The target is the phosphocarrier protein HPr from Bacillota: MVSQKVRVKNPSGLHLRPAGVLCSTALQFKCRVRFTFREATVNAKSVLSVLGACVKEGDEITFECEGEDEDQALATMVKAVEEGLGEEQKN

The starting binder is a nanobody of 116 residues: QLQLVESGGGLVQAGGSMRLSCAASGTSFLLAMGWHRQAPGKQRELVAKIYIYGAKYDDSVKGRFTISRDNTKNTVYLQMNSLKVEDTAVYYCAAIGFDDTEKYYWGQGTQVTVSS

Predicted complex (target, then binder):
């Protein structure tokens, strides 16, 4: 298992669109992809679970990846969050 | 309800090309779409899958098949080049919706037959 902390910078947090992008990204990997936030463990492959975590702008989450492709999954998830989950951009 | 409608398929000579299409109706937000295939006597296997960002291919089709997606129409395409007899199978469109990412939605399948 590998893990890394990342800060969410989306202005409205992990709302519908960025939650969907986060989940779609996690679905690319065979390993288990979860994150912890405020003592809860959230399945990153479930949009409803991600939305239910109520992650807001500026909150930190800790990804946990466990399985065959865990290293690639962790790097990709962290990068996706750092790049804004399709929202801000760098556009 | 989500419905997947496949088109394309048929008979093609080895070395030829074919393009499959699959349109999704009933929802506007799909997390992934893709193609699986099942040859006679074999298990259904992934061919290619496309996410919001990124795509994956089975090793047996890399360099020959290209998956693409038109998000404005919720349509996925599979361009199949340099076809081999081994590519003969029923090809199924698949999608993962917003509501349950452990549930695949499947099309009816379309036969692709590659003759030598």
């Amino acid at each position: 298992m590998v893990s890394q902390k990342v800060r969410v910078k989306n202005p409205s947090g992990l709302h519908l669109r960025p939650a969907g992008v986060l989940c779609s990204t996690a679905l690319q990997f065979k390993c288990r992809v979860r994150f912890t936030f405020r003592e809860a463990t959230v399945n990153a492959k479930s949009v409803l679970s991600v939305l239910g975590a109520c992650v807001k702008e500026g909150d930190e989450i800790t990804f946990e990846c466990e399985g065959e492709d865990e290293d690639q999954a962790l790097a990709t998830m962290v990068k996706a969050v750092e790049e804004g989950l399709g929202e801000e951009q760098k556009n | 309800q989500l419905q997947l409608v496949e088109s394309g398929g048929g008979l093609v000579q080895a070395g030829g090309s074919m393009r499959l299409s699959c349109a999704a109706s009933g929802t506007s937000f799909l997390l992934a779409m893709g193609w699986h295939r099942q040859a006679p006597g074999k298990q259904r296997e992934l061919v290619a899958k496309i996410y919001i960002y990124g795509a994956k291919y089975d090793d047996s089709v890399k360099g020959r098949f290209t998956i693409s997606r038109d998000n404005t129409k919720n349509t996925v395409y599979l361009q199949m080049n340099s076809l081999k007899v081994e590519d003969t199978a029923v090809y199924y469109c698949a999608a993962i919706g917003f509501d349950d990412t452990e549930k695949y939605y499947w099309g009816q399948g379309t036969q692709v037959t590659v003759s030598s």

The site is largely helical. HPr presents Gly20, Val21, Cys23, Ser24, Leu27 and Gln28 along one helical stretch and Val47 and Leu51 on another, with Leu16, Lys45, Ser46 and Gly86 in loops. Numbering runs sequentially along each chain and follows no antibody scheme. Every change is made in the binder, on the current lead, meaning the best design so far. All structures and binding effects here are computed, and it would take experiments to confirm them.

In the binder's CDR2, Tyr53 rests against target Val21 and Gly86, and its backbone hydrogen-bonds to Gln28. Briefly, what does p.Tyr53Thr do to binding? It impairs predicted binding. No reliable pose emerges, but threonine is plausibly too short to cover the surface that the ring reaches.

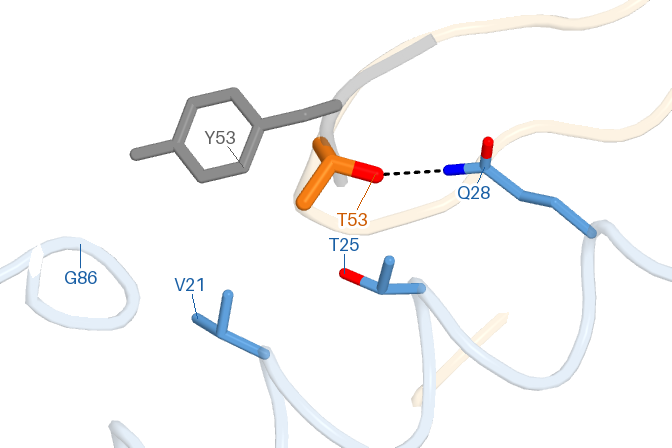
The p.Tyr53Thr change, with the old side chain gray, the new one orange, and target Val21, Gln28 and Gly86 blue. Here and below, any dashes link polar atoms that lie close in one sampled model; the text counts only contacts that most of the models share.

Leu31, in CDR1, nestles among target Gly20, Cys23, Ser24, Leu27 and Val47. Does p.Leu31Val leave HPr held more firmly? No, less firmly, the prediction says. The variant's placement is uncertain; valine, shorter and branched nearer the backbone, may underfill this patch.

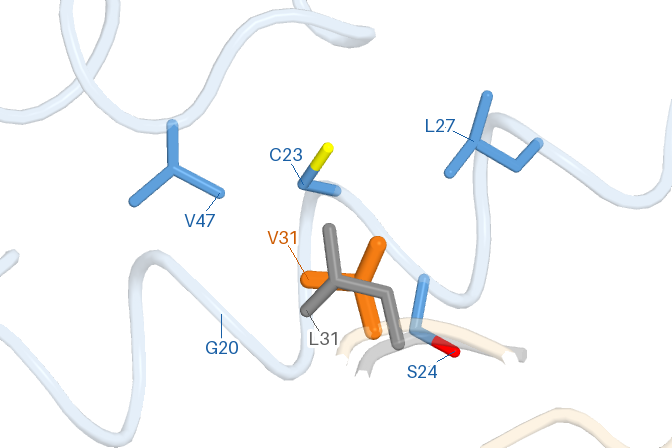
The p.Leu31Val change among target Gly20, Cys23, Ser24, Leu27 and Val47.

Binder Ala55 has no steady contact, while Thr101, in CDR3, touches target Leu27 and hydrogen-bonds to the Lys45 backbone. Should p.Ala55Thr with p.Thr101Ser be avoided? No, the pair boosts predicted binding, and this variant becomes the current lead. Ser101 keeps the hydrogen bond without touching Leu27, Thr55 makes no steady contact, and binder Lys56 stops packing against target Gln28. These contacts do not explain the gain, and neither change can be credited alone.

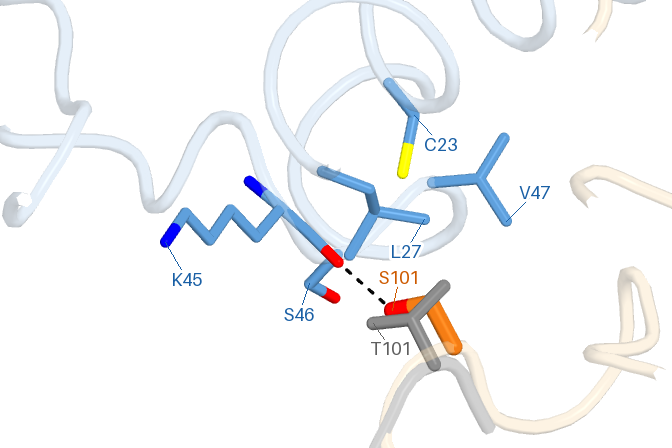
The p.Thr101Ser change beside target Leu27, Lys45 and Val47.

Tyr51, in CDR2, lies across target Leu27 and Gln28. Is the p.Tyr51Ser variant expected to bind less well than the current lead? Yes, much weaker binding is predicted. There is no trustworthy pose, but losing the broad ring probably leaves both target side chains uncovered.

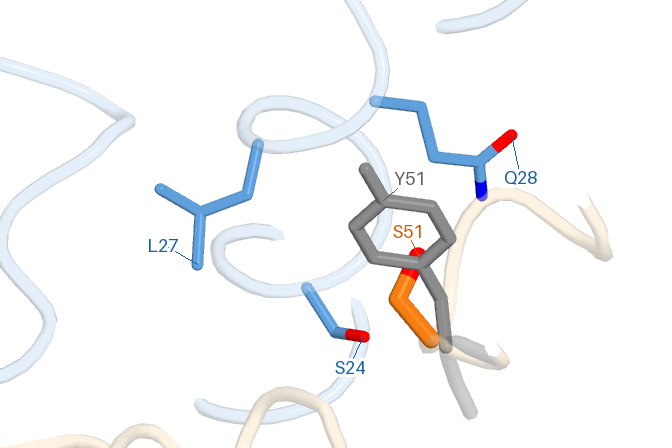
The p.Tyr51Ser change laid onto the earlier pose, with target Leu27 and Gln28.

Phe29, in CDR1, touches target Gly20, and binder Tyr51 still covers Leu27 and Gln28. What do p.Phe29Arg and p.Tyr51Ser together do to binding? They impair it severely in the prediction, and no clear complex forms in the model. The serine alone is already very costly, so we cannot read the arginine's share.

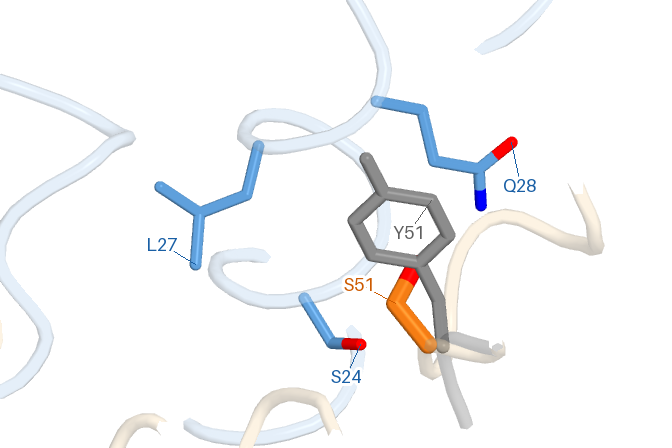
The p.Tyr51Ser change of this pair, overlaid on the earlier pose near target Leu27 and Gln28.

Now take p.Phe29Leu alone, replacing the ring over target Gly20. Do you think HPr is bound more firmly? No, it is predicted to be bound less firmly. The geometry is unresolved, though glycine leaves a flat spot on a helix that may suit an aromatic face better than a branched chain.

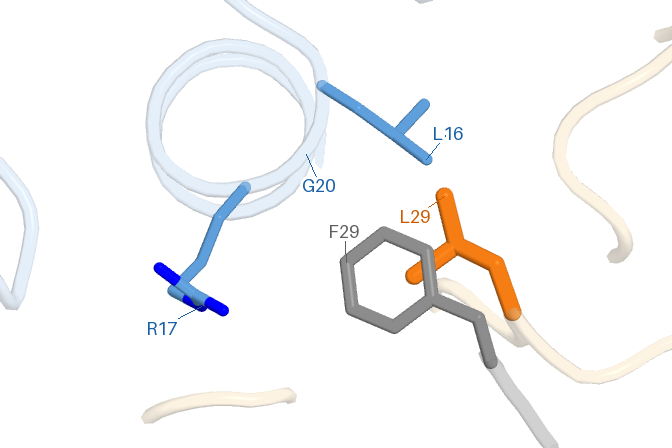
The p.Phe29Leu change near target Leu16, Arg17 and Gly20.

Phe98, in CDR3, meets the hydrophobic cluster of target Leu16, Val47 and Leu51. Should p.Phe98Leu be avoided? Not necessarily; it is computed to be about neutral, and is not carried forward. Leu98 keeps Leu16 and Val47 but loses Leu51, while binder Leu31 picks up Val47. Hydrophobic bulk seems to matter more here than aromaticity.

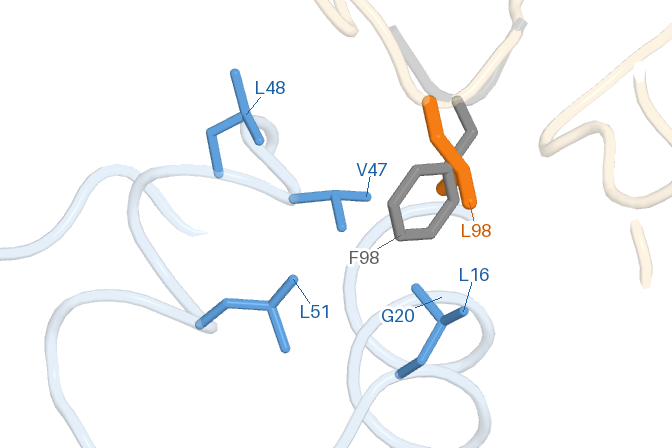
The p.Phe98Leu change with target Leu16, Val47 and Leu51.

Binder Tyr53 contacts target Val21 and Gln28, and its neighbour Gly54 just grazes Gln28. Would weaker binding be predicted for p.Tyr53Phe with p.Gly54Tyr? Yes, far weaker binding is expected. The variant cannot be placed with confidence. A ring may crowd the space glycine leaves, or the lost hydroxyl may matter; the pair cannot tell us which.

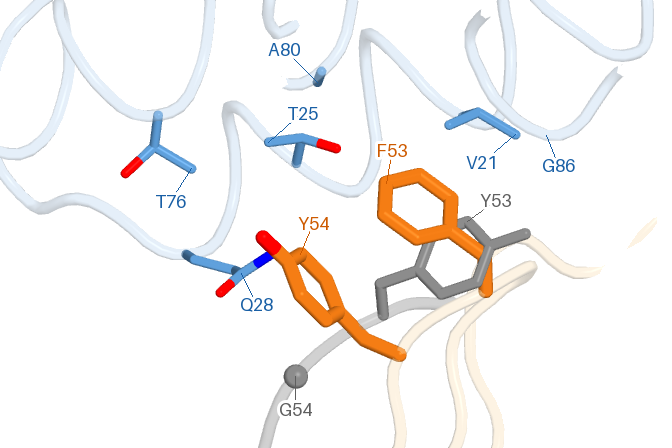
The p.Tyr53Phe and p.Gly54Tyr changes near target Val21, Gln28 and Gly86.

Binder Ile52 sits against target Val21 and Ser24, its backbone bonded to Ser24, next to Tyr51 on Leu27 and Gln28. In short, how do p.Tyr51Ser and p.Ile52Asn affect binding? They greatly impair modelled binding. No dependable pose results. Both remove nonpolar surface, although the serine could account for the drop by itself.

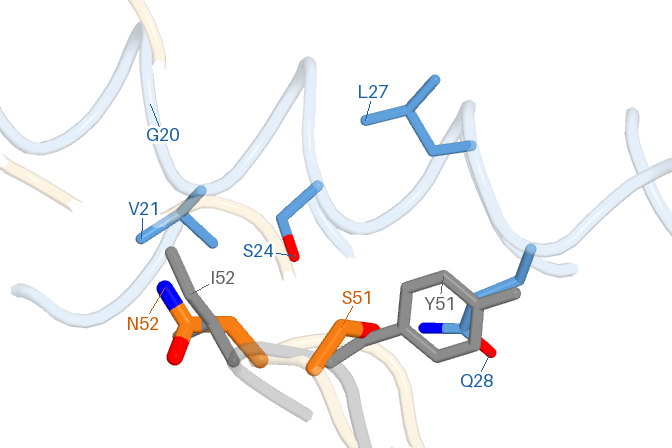
The p.Tyr51Ser and p.Ile52Asn changes laid onto the earlier pose, with target Val21, Ser24, Leu27 and Gln28.

What is your view of p.Ile52Glu, which alters only the residue on target Val21 and Ser24: is the hold firmer? No, the predicted hold is looser. The new contacts are unknown, but burying a carboxylate against valine would probably cost hydration with little in return.

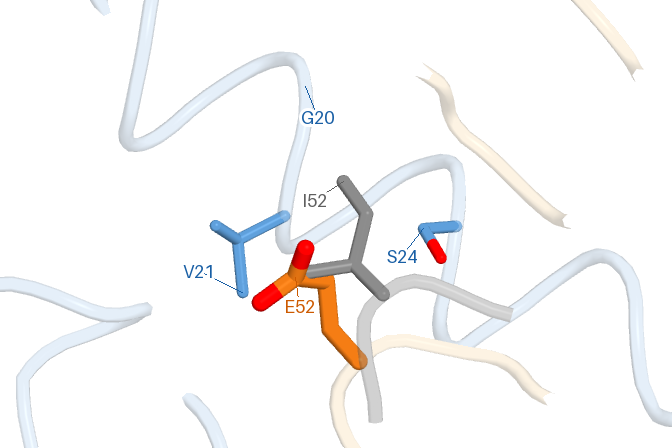
The p.Ile52Glu change beside target Gly20, Val21 and Ser24.

Binder Ser101 hydrogen-bonds to the backbone of target Lys45. Is p.Ser101Val one to avoid? Yes, predicted binding drops sharply, and the model settles on no convincing arrangement. Threonine, similar in shape to valine, makes that bond in the starting design, so the missing hydroxyl is the likely cause.

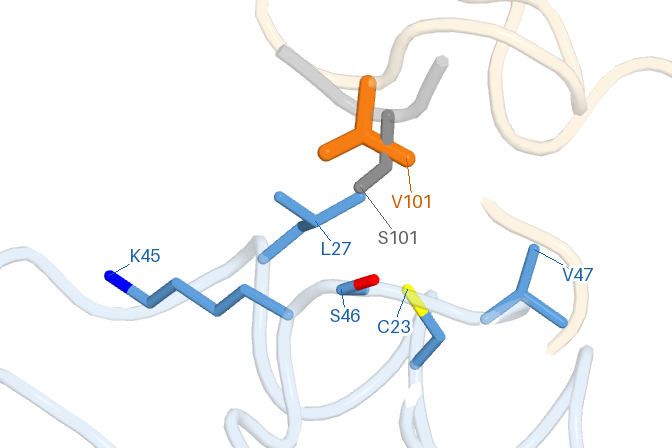
The p.Ser101Val change near target Lys45, Ser46 and Val47.

Gly97, in CDR3, has no steady contact with HPr. Would the p.Gly97Ala variant be expected to bind less well? No, far better binding is predicted, and this becomes the current lead. Ala97 has no steady contact either, but binder Phe29 now reaches target Arg17, Phe98 reaches Gly20 and Ser101 reaches Val47, while Leu31 loses Leu27. Alanine allows fewer backbone conformations than glycine, so it may steady the loop in a shape that fits.

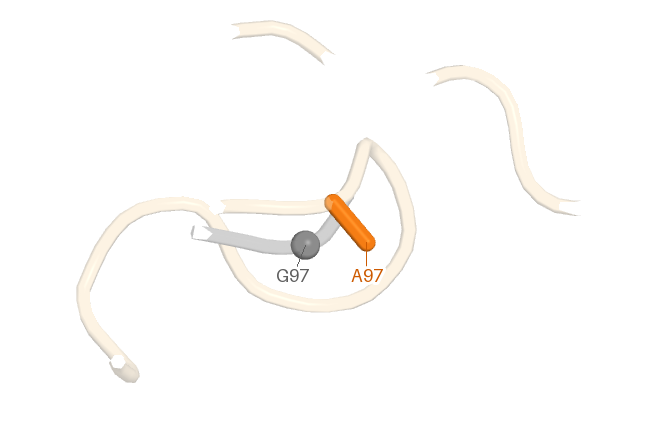
The p.Gly97Ala change, with no target residue close enough to draw.

In this lead, binder Tyr51 still leans on target Leu27 and Gln28. Briefly, p.Tyr51Leu and binding? Strongly impaired, by prediction. Lacking a credible pose, we can only infer that hydrophobicity is not enough, and that tyrosine's reach, flat ring or hydroxyl matters.

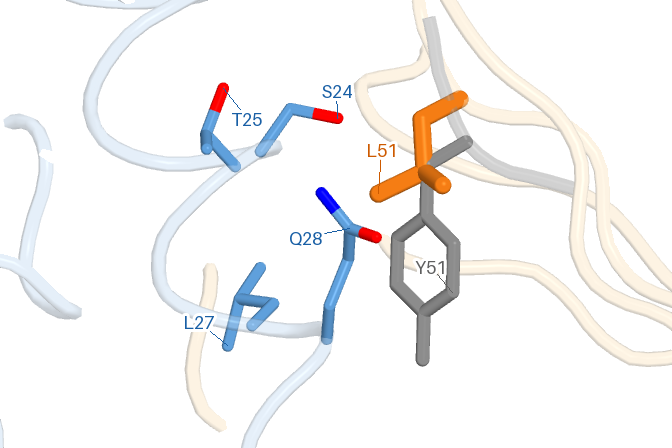
The p.Tyr51Leu change with target Ser24, Thr25, Leu27 and Gln28.

Binder Leu31 now touches target Gly20, Cys23 and Ser24, while Tyr53 engages Val21 and Gln28. Do p.Leu31Thr and p.Tyr53Leu leave HPr more firmly bound? No, far less firmly, as computed. The pose is in doubt and the effects cannot be separated, though smaller residues have already fared worse at each position.

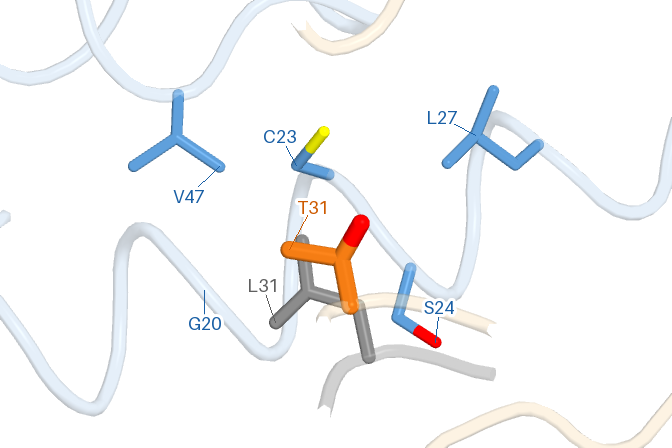
The p.Leu31Thr change among target Gly20, Cys23 and Ser24.

Tyr104, in CDR3, makes no lasting contact with the target. Should we steer clear of p.Tyr104Glu? No, it raises predicted binding and joins the current lead. Glu104 makes no lasting contact either, while binder Leu31 regains target Leu27. An effect on loop shape or overall charge is possible, but the contacts leave the cause open.

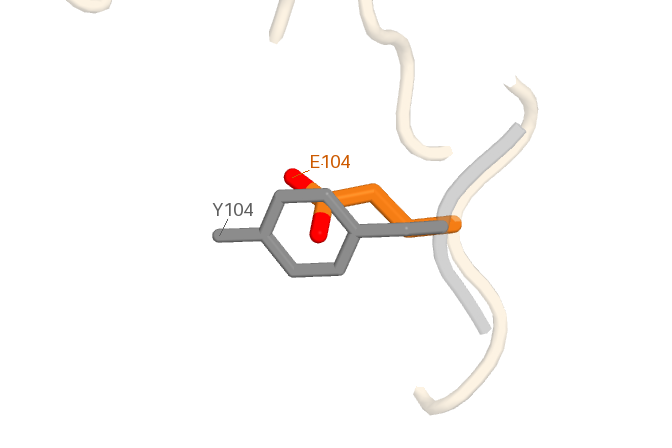
The p.Tyr104Glu change, with no target residue near enough to show.

Binder Gly54 brushes target Gln28, and Ser101 now hydrogen-bonds to the backbones of target Lys45 and Val47. Is a variant with p.Gly54Asp and p.Ser101Glu predicted to bind less well? Yes, much weaker binding is expected. No firm pose is found. Glutamate probably cannot reproduce serine's close backbone bonds, but the aspartate could also be responsible.

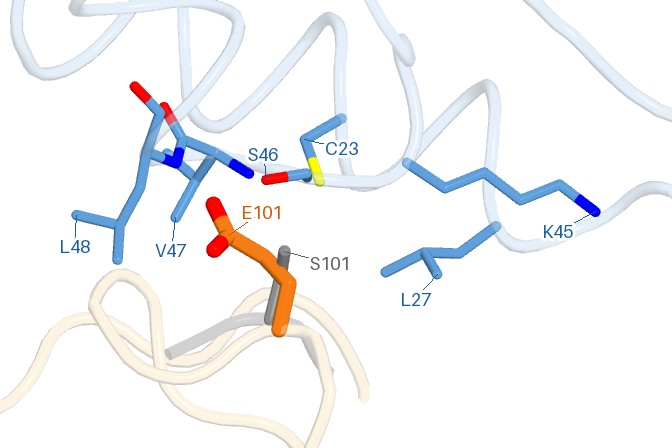
The p.Ser101Glu change laid onto the earlier pose, with target Lys45, Ser46 and Val47.

And p.Gly54Arg alone, where glycine only skims target Gln28: what happens to binding? Predicted binding falls steeply. Arg54 does pack against Gln28 and hydrogen-bond to it, but binder Tyr53 loses its backbone bond to that residue, and Phe29 leaves target Gly20. The new contact seems to come at the price of more valuable ones.

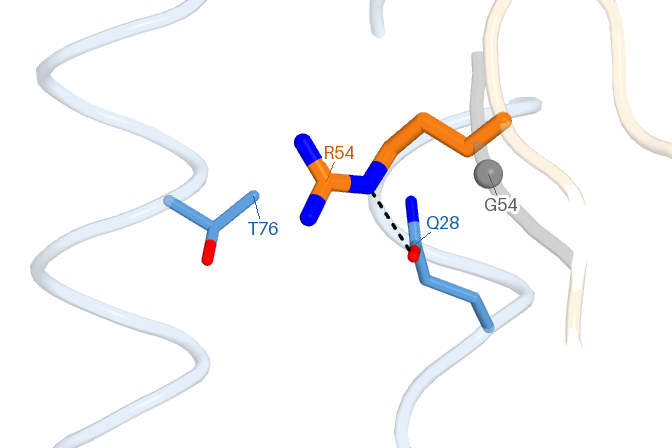
The p.Gly54Arg change near target Gln28 and Thr76.

Consider p.Tyr51Glu, which puts an acid in place of the ring on target Leu27 and Gln28. Would you say the grip is firmer? No, the modelled grip is far weaker. Its geometry remains uncertain, but a charged, flexible chain is presumably a poor cover for leucine.

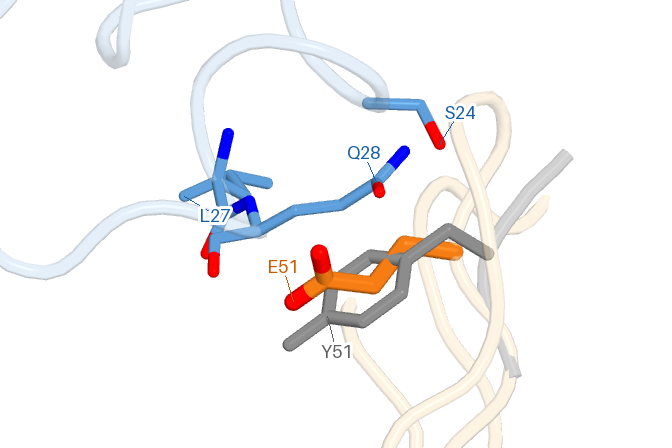
The p.Tyr51Glu change overlaid on the earlier pose, with target Leu27 and Gln28.

With Glu104 now in the binder and Tyr51 still on target Leu27 and Gln28, should p.Tyr51Leu be avoided? Yes, predicted binding again drops heavily, with no well-defined pose. Leucine apparently cannot stand in for tyrosine in either background.

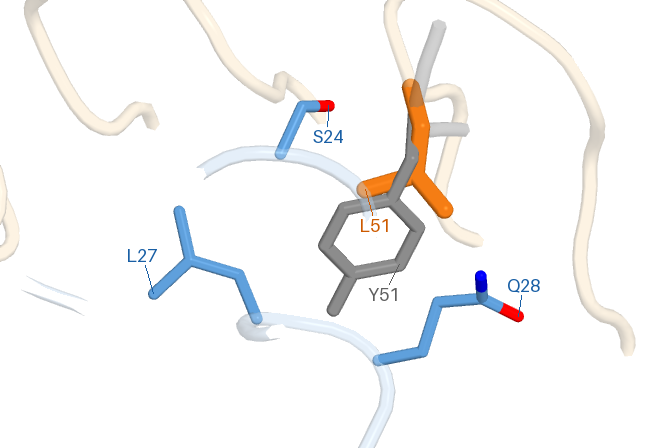
The p.Tyr51Leu change beside target Ser24, Leu27 and Gln28.

The best design carries p.Ala55Thr, p.Gly97Ala, p.Thr101Ser and p.Tyr104Glu. Its interface is modelled with confidence, and it is predicted to bind far better than the starting nanobody.

Its sequence is: QLQLVESGGGLVQAGGSMRLSCAASGTSFLLAMGWHRQAPGKQRELVAKIYIYGTKYDDSVKGRFTISRDNTKNTVYLQMNSLKVEDTAVYYCAAIAFDDSEKEYWGQGTQVTVSS

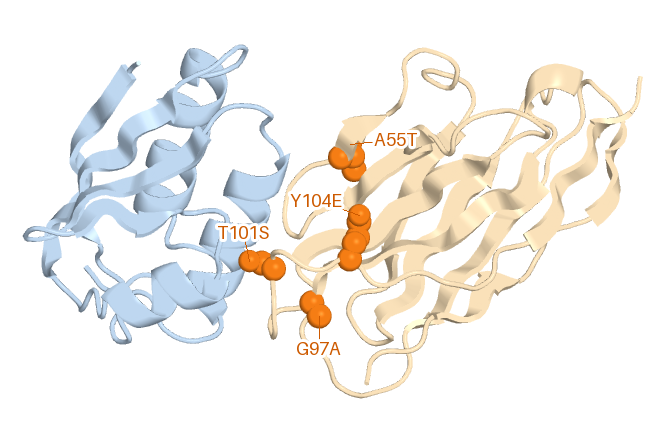
The whole final complex, with HPr pale blue, the binder pale orange, and the side chains that differ from the start as orange spheres.

So what does HPr want from a binder? The predictions favor large nonpolar and aromatic side chains along its helical face. In CDR1, that means Phe29 over target Arg17 and Gly20, and Leu31 among Gly20, Cys23, Ser24 and Leu27. In CDR2, it means Ile52 on target Val21 and Ser24, Tyr53 on Val21, and above all Tyr51 on Leu27 and Gln28. Hydrogen bonds from the binder's backbone to target Ser24 and Gln28 accompany this packing, as does one from binder Lys56 to the Gln28 backbone.

In CDR3, the predictions favor a hydrophobic residue at 98, either phenylalanine or leucine, facing target Leu16 and Val47, and a small hydroxyl-bearing residue at 101 for the target backbone at Lys45 and Val47. Binder Ile96 and Glu102 also touch target Leu27 and Ser46, respectively, though neither is tested by a change. Alanine at 97 and glutamate at 104 are favored without any steady contact of their own, so positions behind the interface deserve attention too.

The predictions argue against shrinking the contact residues of CDR1 and CDR2, putting an acid at binder position 51 or 52, removing the hydroxyl at 101, or replacing Gly54 with something bulky, even when the replacement offers a new hydrogen bond.